Reshaping a minibinder against a MoaD/ThiS family protein

The starting design was a helical minibinder of 93 residues that lay with its first and fourth helices against a MoaD/ThiS family protein from Chloroflexota. All structures here were computed, and every verdict on binding comes from a prediction of the interface rather than a measurement.

Target sequence: MASGVAASGDEVCVMLVKVELLGDLGKSTEGGDKKVDIEVDEGITVGEVLERLGVTREQTWNAAMNGNLAYSTDIVTKDATLIVFPPIAGG

Starting design: SSKKERAQRLFDSASKLLDDIAEDYPDAKDAVAAVKKFLKEPLKDDKFPGNPDEIEKKVKEILAQFPGVSESAKTLLVVFVQVFVQILFNALQ

The two are predicted to dock like this:
Amino acid sequence: MASGVAASGDEVCVMLVKVELLGDLGKSTEGGDKKVDIEVDEGITVGEVLERLGVTREQTWNAAMNGNLAYSTDIVTKDATLIVFPPIAGG
Amino acid sequence: SSKKERAQRLFDSASKLLDDIAEDYPDAKDAVAAVKKFLKEPLKDDKFPGNPDEIEKKVKEILAQFPGVSESAKTLLVVFVQVFVQILFNALQ
């Protein structure tokens, strides 16, 4: 009998993340869109968001979250804006 | 020297991405050109500003000269420059 099961946040919290992909990264998305809004569960990383958008793990990129440099393993914050661009590097 | 060459390569990469921003936000085309010019100045004299906050301040001053540019485009330009400067500063260490 499952009555009285604690509801200690069992429901997944979904958040909207705004992503803009610069350069050729926009060609990786489903429609080739450079600006994509995506609903994700709390706790997702920047890298996981990009993978869901079609930016493969073999591609290299830089990201900013809410105006600060972000890494693949950084947890995406609520209502985040991600700006993602190709490597800024010579060679 | 090698720092100047690295900074130039980073600027060339950033310049291409800034052009993409101008394509996406045509109202910001002149603002992008002004930002590119500002970022290029330190390379001429090997005197890139050592303070990211100073660079951000200067970019905001430049953008204030373009009141017709949407707030979305201005925010994107500021964020992009902040990231570029962080990458540049780290690469020049």
């Amino acid at each position: 009998m499952a009555s009285g099961v604690a509801a200690s946040g069992d429901e997944v919290c979904v958040m909207l993340v705004k992503v803009e992909l610069l350069g050729d990264l926009g060609k990786s998305t489903e429609g080739g869109d450079k600006k994509v809004d995506i609903e994700v569960d709390e706790g997702i990383t920047v890298g996981e968001v990009l993978e869901r958008l079609g930016v493969t793990r073999e591609q290299t990129w830089n990201a900013a979250m809410n105006g600060n440099l972000a890494y693949s393993t950084d947890i995406v914050t609520k209502d985040a804006t991600l700006i993602v661009f190709p490597p800024i590097a010579g060679g | 020297s090698s720092k100047k060459e690295r900074a130039q390569r980073l600027f060339d990469s950033a310049s291409k991405l800034l052009d993409d921003i101008a394509e996406d936000y045509p109202d910001a085309k002149d603002a992008v050109a002004a930002v590119k010019k500002f970022l290029k100045e330190p390379l001429k004299d090997d005197k890139f500003p050592g303070n990211p906050d100073e660079i951000e301040k200067k970019v905001k001053e430049i953008l204030a000269q373009f009141p017709g540019v949407s707030e979305s485009a201005k925010t994107l330009l500021v964020v992009f420059v902040q990231v570029f400067v962080q990458i540049l500063f780290n690469a020049l260490q």

Helix 1 followed the target's C-terminal tail, with binder Arg9, Leu10, Ser13 and Leu17 spread along the stretch from target Phe85 to Gly90. Farther along, binder Asp20, Ile21, Asp24 and the loop residue Tyr25 met target Glu20, Leu22, Gly23, Lys34 and Lys35. Helix 4 presented a mostly hydrophobic face to target Leu22, Gly67, Leu69, Ile83, Phe85 and Ile88. Each candidate was made from, and compared with, the best design up to that point, called the template.

1. The first candidate carried Phe80Ile, in helix 4, where the phenylalanine had rested on target Leu22. Due to this mutation, the predicted interaction was reinforced. The isoleucine kept Leu22 and also reached target Phe85, while binder Ala14 came into contact with target Ile88. A compact, branched side chain probably fitted this hydrophobic patch better than a rigid ring and let the neighboring helix settle. Ile80 was carried forward.

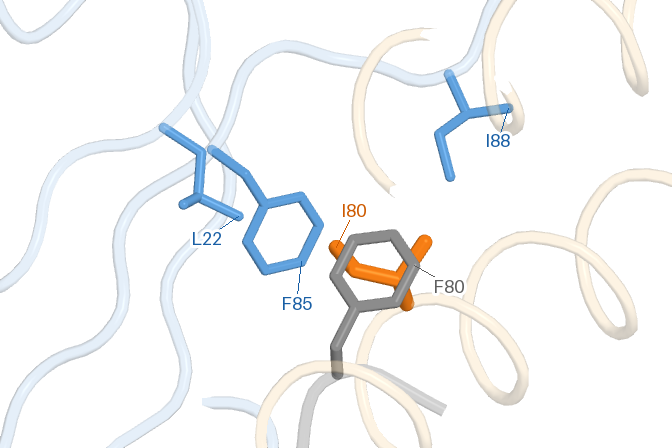
Phe80Ile beside target Leu22, Phe85 and Ile88, with the old side chain in gray, the new one in orange and the target's residues in blue. In every panel, a dashed line is a polar contact in that particular model; a bond that most other predictions lack is treated as absent in the text.

2. Leu10Tyr changed a helix 1 residue that lay against Ile88, Ala89 and Gly90 of the target's tail. When placed in the template, it left predicted binding about where it was. The tyrosine touched the same residues as the leucine, suggesting that the site had room for a ring but drew no clear benefit from this one. The template kept Leu10.

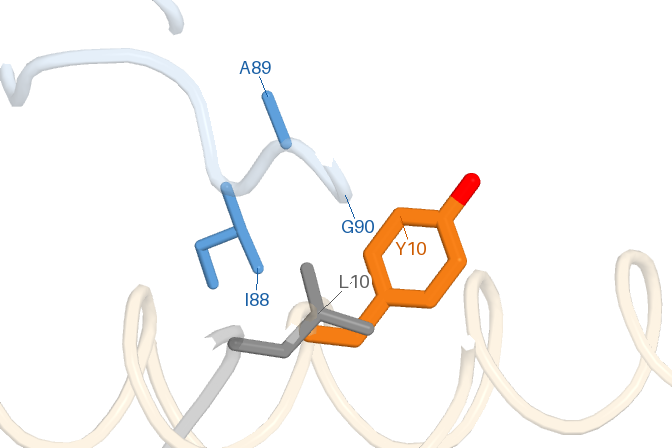
Leu10Tyr with target Ile88, Ala89 and Gly90.

3. Ala14Ile/Ile21Tyr enlarged two residues of helix 1, of which Ala14 had touched target Ile88 and Ile21 had only grazed target Leu22. Set against the template, this variant was a weaker predicted binder. Neither new side chain held a steady contact with the target. Binder Arg9 also lost target Gly90, Leu10 lost target Ala89, and Asp20 lost its hydrogen bond to the backbone of target Gly23. Losses so widely spread suggested that added bulk had displaced the helix, though the blame could not be divided between the mutations. Both were dropped.

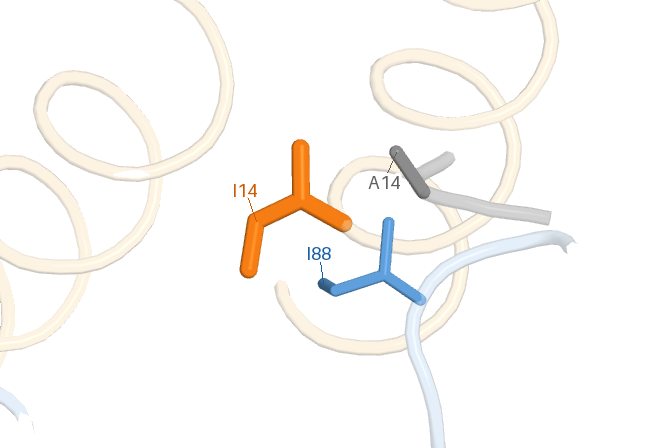
Ala14Ile with target Ile88.

4. Tyr25Trp replaced the loop tyrosine, which had hydrogen-bonded to target Glu20 and leaned on both that residue and target Lys35. With this mutation, the modelled interaction was undermined. The candidate had no reliable docked arrangement, so its contacts could not be read. Tryptophan is aromatic and can donate a hydrogen bond, but its donor sits elsewhere on a wider ring system and may have been unable to stand in for the hydroxyl. Tyr25 stayed.

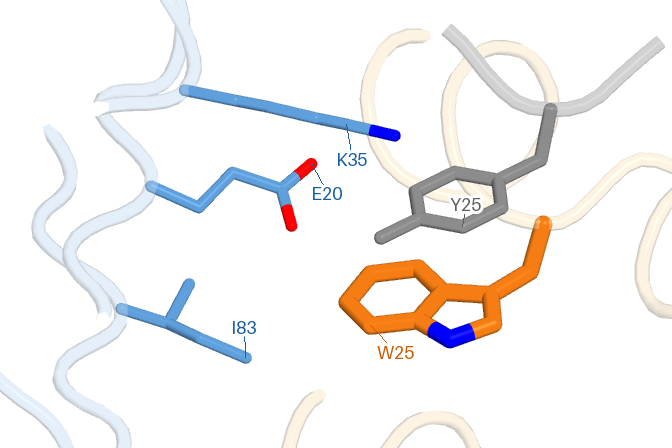
Tyr25Trp with target Glu20, Lys35 and Ile83.

5. Tyr25Val put a small aliphatic residue in place of the same tyrosine, the partner of target Glu20 and Lys35. In the template, it shifted predicted binding very unfavorably. Again the prediction did not settle on a trustworthy placement. Valine has neither the reach nor a side-chain donor, and together with the tryptophan result this suggested that the site depended on tyrosine's particular combination of ring and hydroxyl. The template was unchanged.

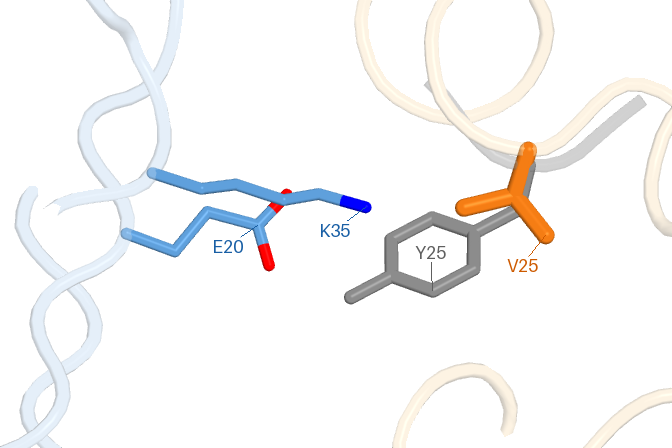
Tyr25Val laid onto the template's pose, with target Glu20 and Lys35.

6. Asp24Tyr altered the end of helix 1, where the aspartate formed a salt bridge with target Lys34 but also sat near the like charge of target Glu20. Compared with the template, the variant was expected to bind more weakly. Its position on the target was too uncertain to interpret. A neutral tyrosine would remove the repulsion and the salt bridge alike, and the lost bridge or the added bulk presumably mattered more. Asp24 was retained.

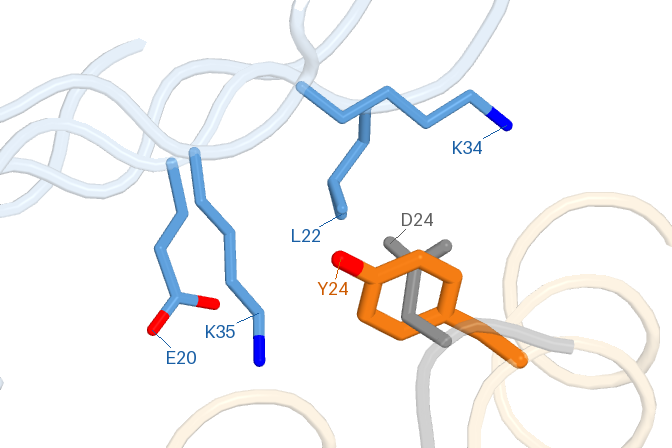
Asp24Tyr with target Glu20, Leu22, Lys34 and Lys35.

7. Leu17Val shortened a residue in the middle of helix 1 that had pressed against target Phe85, Pro86 and Ile88. Owing to this mutation, the computed interaction was greatly reinforced. The valine kept Phe85 and Ile88 but let go of Pro86. Binder Asp20 traded its hydrogen bond to target Gly23 for simple packing, Tyr25 left target Lys35, and Val79 left target Ala64. These contacts, mostly losses, did not explain so large a gain. One possibility is that leucine had been too long to let the helix sit comfortably. Val17 joined Ile80 in the template.

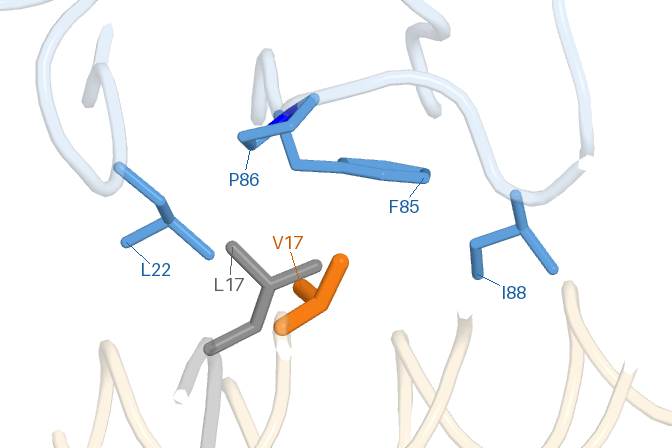
Leu17Val with target Leu22, Phe85, Pro86 and Ile88.

8. Ser72Lys introduced a positive charge in helix 4, where the serine had just brushed target Lys35. Placed in the template, it moved predicted binding in an unfavorable direction. The lysine did form a salt bridge with target Glu20. However, binder Asp24 now lay close to that same glutamate and no longer packed against target Lys34, and binder Ile80 lost target Leu22. The new ion pair seemed to have come at the price of the surrounding fit, and the template kept Ser72.

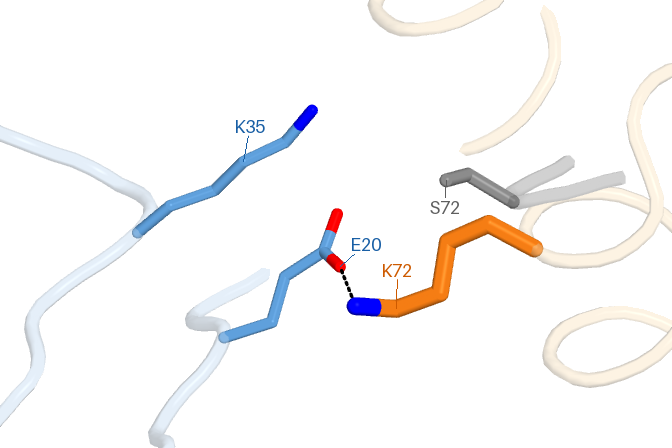
Ser72Lys with target Glu20 and Lys35.

9. Asp20Leu/Ala91Ile added hydrophobic side chains to both helices. Binder Asp20 had rested on target Gly23, while Ala91, late in helix 4, had no steady partner on the target. The variant was predicted to be a weaker binder than the template. Leu20 spread over target Leu22, Gly23 and Pro86, and binder Val79 and Val83 gained packing, but Ile91 only skimmed target Gly90. Binder Arg9 lost both its packing and its backbone hydrogen bond with Gly90, and Leu10 lost target Ile88. A loosened hold on the tail may have outweighed the gains, although this candidate could not show which mutation was responsible. Neither was adopted.

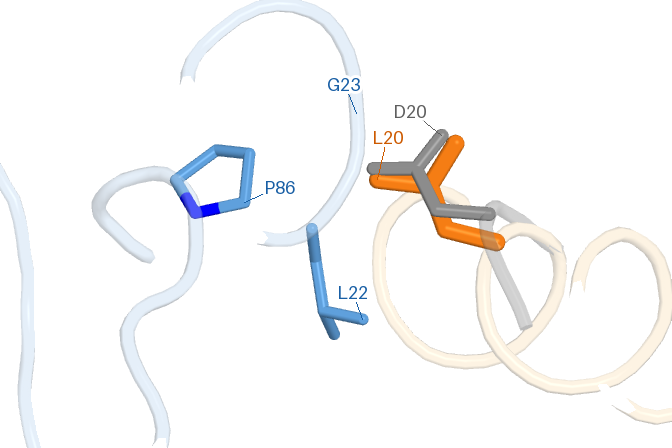
Asp20Leu with target Leu22, Gly23 and Pro86.

10. Ala14Val modestly enlarged the helix 1 alanine that touched target Ile88. As a result, the predicted interaction was undermined. The valine still met Ile88 and found no new partner, so the contacts offered no clear explanation. Tight space or the poorer helix propensity of a β-branched residue would fit both this result and the earlier candidate containing Ile14. Ala14 remained.

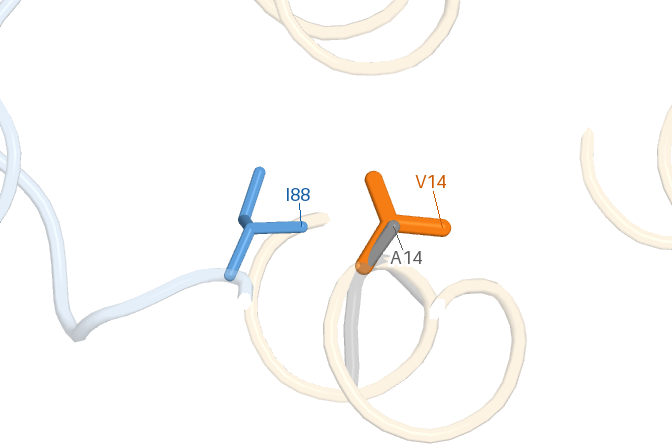
Ala14Val with target Ile88.

11. Asp24Glu added a methylene to the binder residue that packed against target Lys34 and formed a salt bridge with it. In the template, this shifted computed binding unfavorably. The salt bridge survived, but the packing on Lys34 did not, and the longer side chain brought its charge near target Glu20. Binder Ile80 also lost target Leu22. Taken with the tyrosine result, this suggested that the position suited a negative charge on a short side chain. The aspartate was kept.

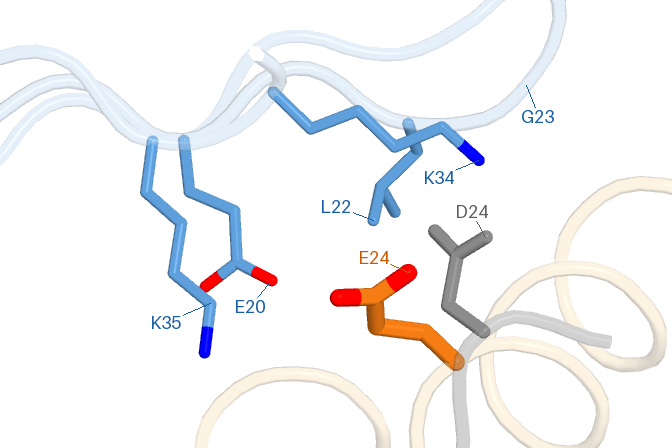
Asp24Glu with target Glu20, Leu22, Gly23, Lys34 and Lys35.

12. Leu10Phe/Asp20Leu changed two sites along helix 1, where Leu10 had covered target Ile88, Ala89 and Gly90, and Asp20 had touched target Gly23. Set against the template, the variant was a stronger predicted binder. Phe10 kept the same partners on the tail, Leu20 again reached target Leu22, Gly23 and Pro86, and binder Val83 picked up target Ala64. Leucine plausibly suited that nonpolar patch better than a carboxylate, and a flat ring could lie well along the exposed backbone of the tail. Neither mutation was tested alone, so the credit belonged to the pair, and both entered the template.

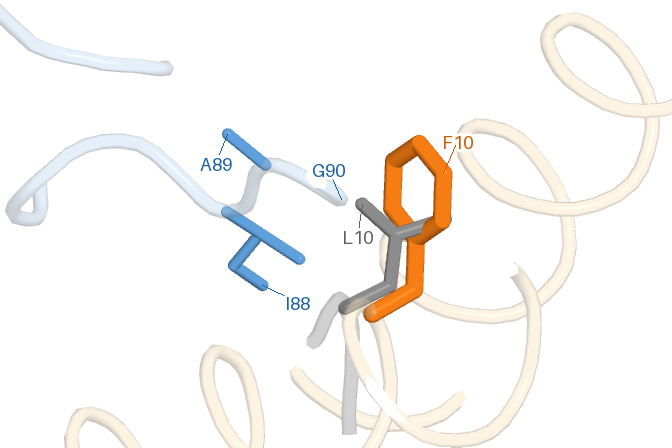
Leu10Phe with target Ile88, Ala89 and Gly90.

13. Ser72Lys was tried in the new template, in which the serine hydrogen-bonded to target Lys35. With this mutation, the modelled interaction was essentially undisturbed. The lysine gave up that bond and formed a salt bridge with target Glu20, apparently an even exchange. The neighboring losses seen in candidate 8 did not recur, but in neither setting did the bridge bring a net gain. Ser72 stayed.

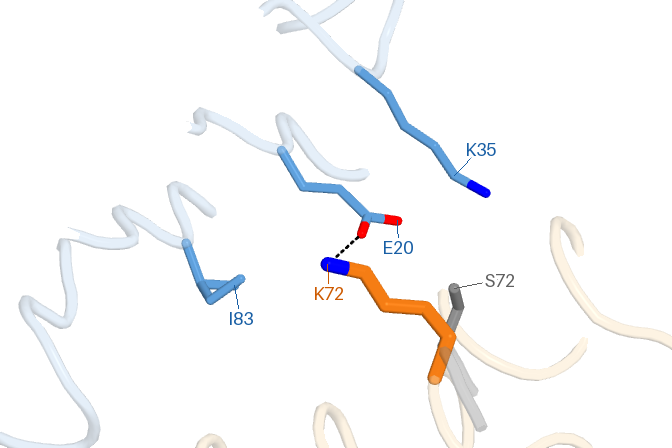
Ser72Lys with target Glu20, Lys35 and Ile83.

14. Ser72Lys/Ala91Ile combined the replacement of that serine, bonded to target Lys35, with enlargement of the alanine that had no regular target contact. Placed in the template, the pair shifted predicted binding sharply for the worse. Lys72 held no steady contact, and Ile91 lay against target Gly90. Binder Ser13 gained target Ala89, but Phe10 lost it, and Arg9 lost its packing and hydrogen bond with Gly90. Since Ser72Lys alone had been neutral here, the damage pointed to Ala91Ile, at least in this combination. Arg9 had suffered the same losses in candidate 9, so the isoleucine probably intruded on its hold on the tail. Both mutations were discarded.

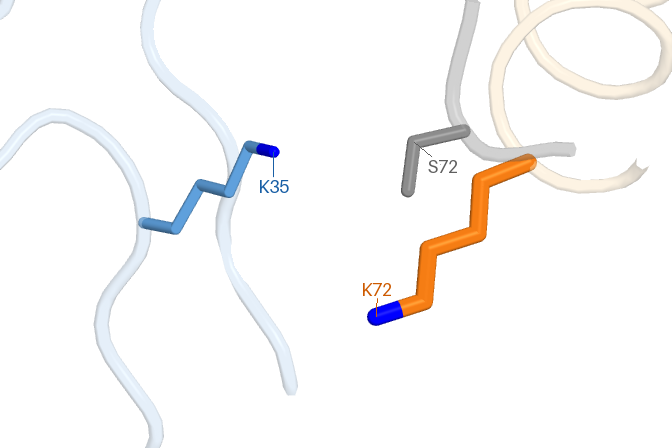
Ser72Lys with target Lys35.

15. Phe10His put a smaller, polar ring where the binder's phenylalanine covered target Ile88, Ala89 and Gly90. Relative to the template, the variant was expected to be a weaker binder. The histidine kept Ala89 and Gly90 and added a hydrogen bond to the Gly90 backbone, but lost Ile88. Leucine, tyrosine and phenylalanine had all reached that isoleucine, so the hydrophobic contact appeared to be worth more than the new bond. Phe10 was retained.

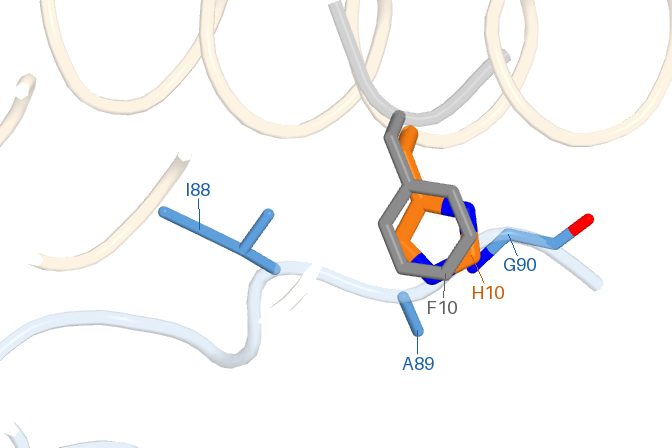
Phe10His with target Ile88, Ala89 and Gly90.

16. Val17Thr exchanged a methyl group for a hydroxyl in the binder residue that now touched target Phe85 and Pro86. Under this mutation, the predicted interaction was practically undisturbed. The threonine kept Phe85 and lost Pro86. Threonine and valine have nearly the same shape, and valine had far outperformed leucine, so a compact side chain seemed to matter more here than strict hydrophobicity. The template kept Val17.

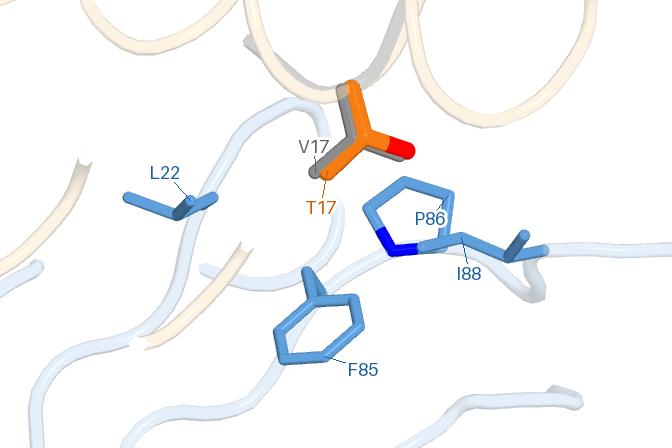
Val17Thr with target Leu22, Phe85, Pro86 and Ile88.

The best design overall was candidate 12, which differed from the start by Leu10Phe/Leu17Val/Asp20Leu/Phe80Ile. It was predicted to bind far better than the starting design, and its interface was modelled with confidence.

Final design: SSKKERAQRFFDSASKVLDLIAEDYPDAKDAVAAVKKFLKEPLKDDKFPGNPDEIEKKVKEILAQFPGVSESAKTLLVVIVQVFVQILFNALQ

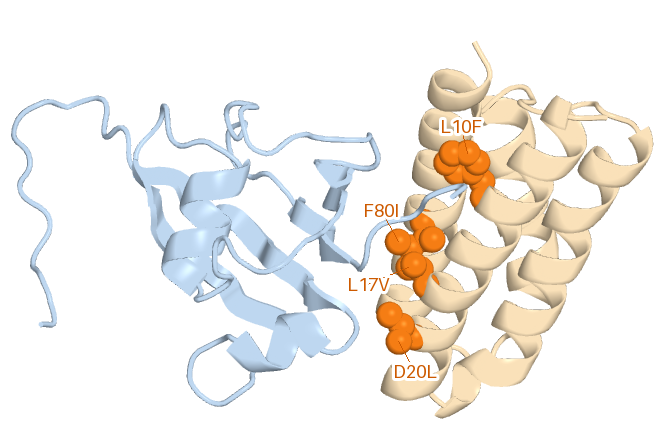
The whole final complex, with the target in pale blue, the binder in pale orange and the side chains that differ from the start as orange spheres.

For this target, the predictions favored close-fitting, mostly nonpolar side chains over its strands and tail. On the binder, that meant a short β-branched valine or threonine at 17 and an isoleucine at 80, both against target Phe85, and a small alanine at 14 beside target Ile88. Position 10 suited a large hydrophobic residue that reached Ile88, with Phe10 and Leu20 favored as a pair. Binder Leu76, Val79, Val83, Phe84 and Ile87 completed the hydrophobic face, although they were never varied.

Around that face, the predictions favored keeping binder Tyr25 bonded to target Glu20, the short Asp24 paired with target Lys34, and room for Arg9 to reach target Gly90. Binder Ser13 and Gln86, also untested, added hydrogen bonds to the target's backbone. The predictions argued against extra bulk at binder positions 14 and 91, a leucine at 17, and the replacements tried at 24 and 25. They also gave no reward for new polar contacts, from Lys72 or His10, that came at the expense of existing ones.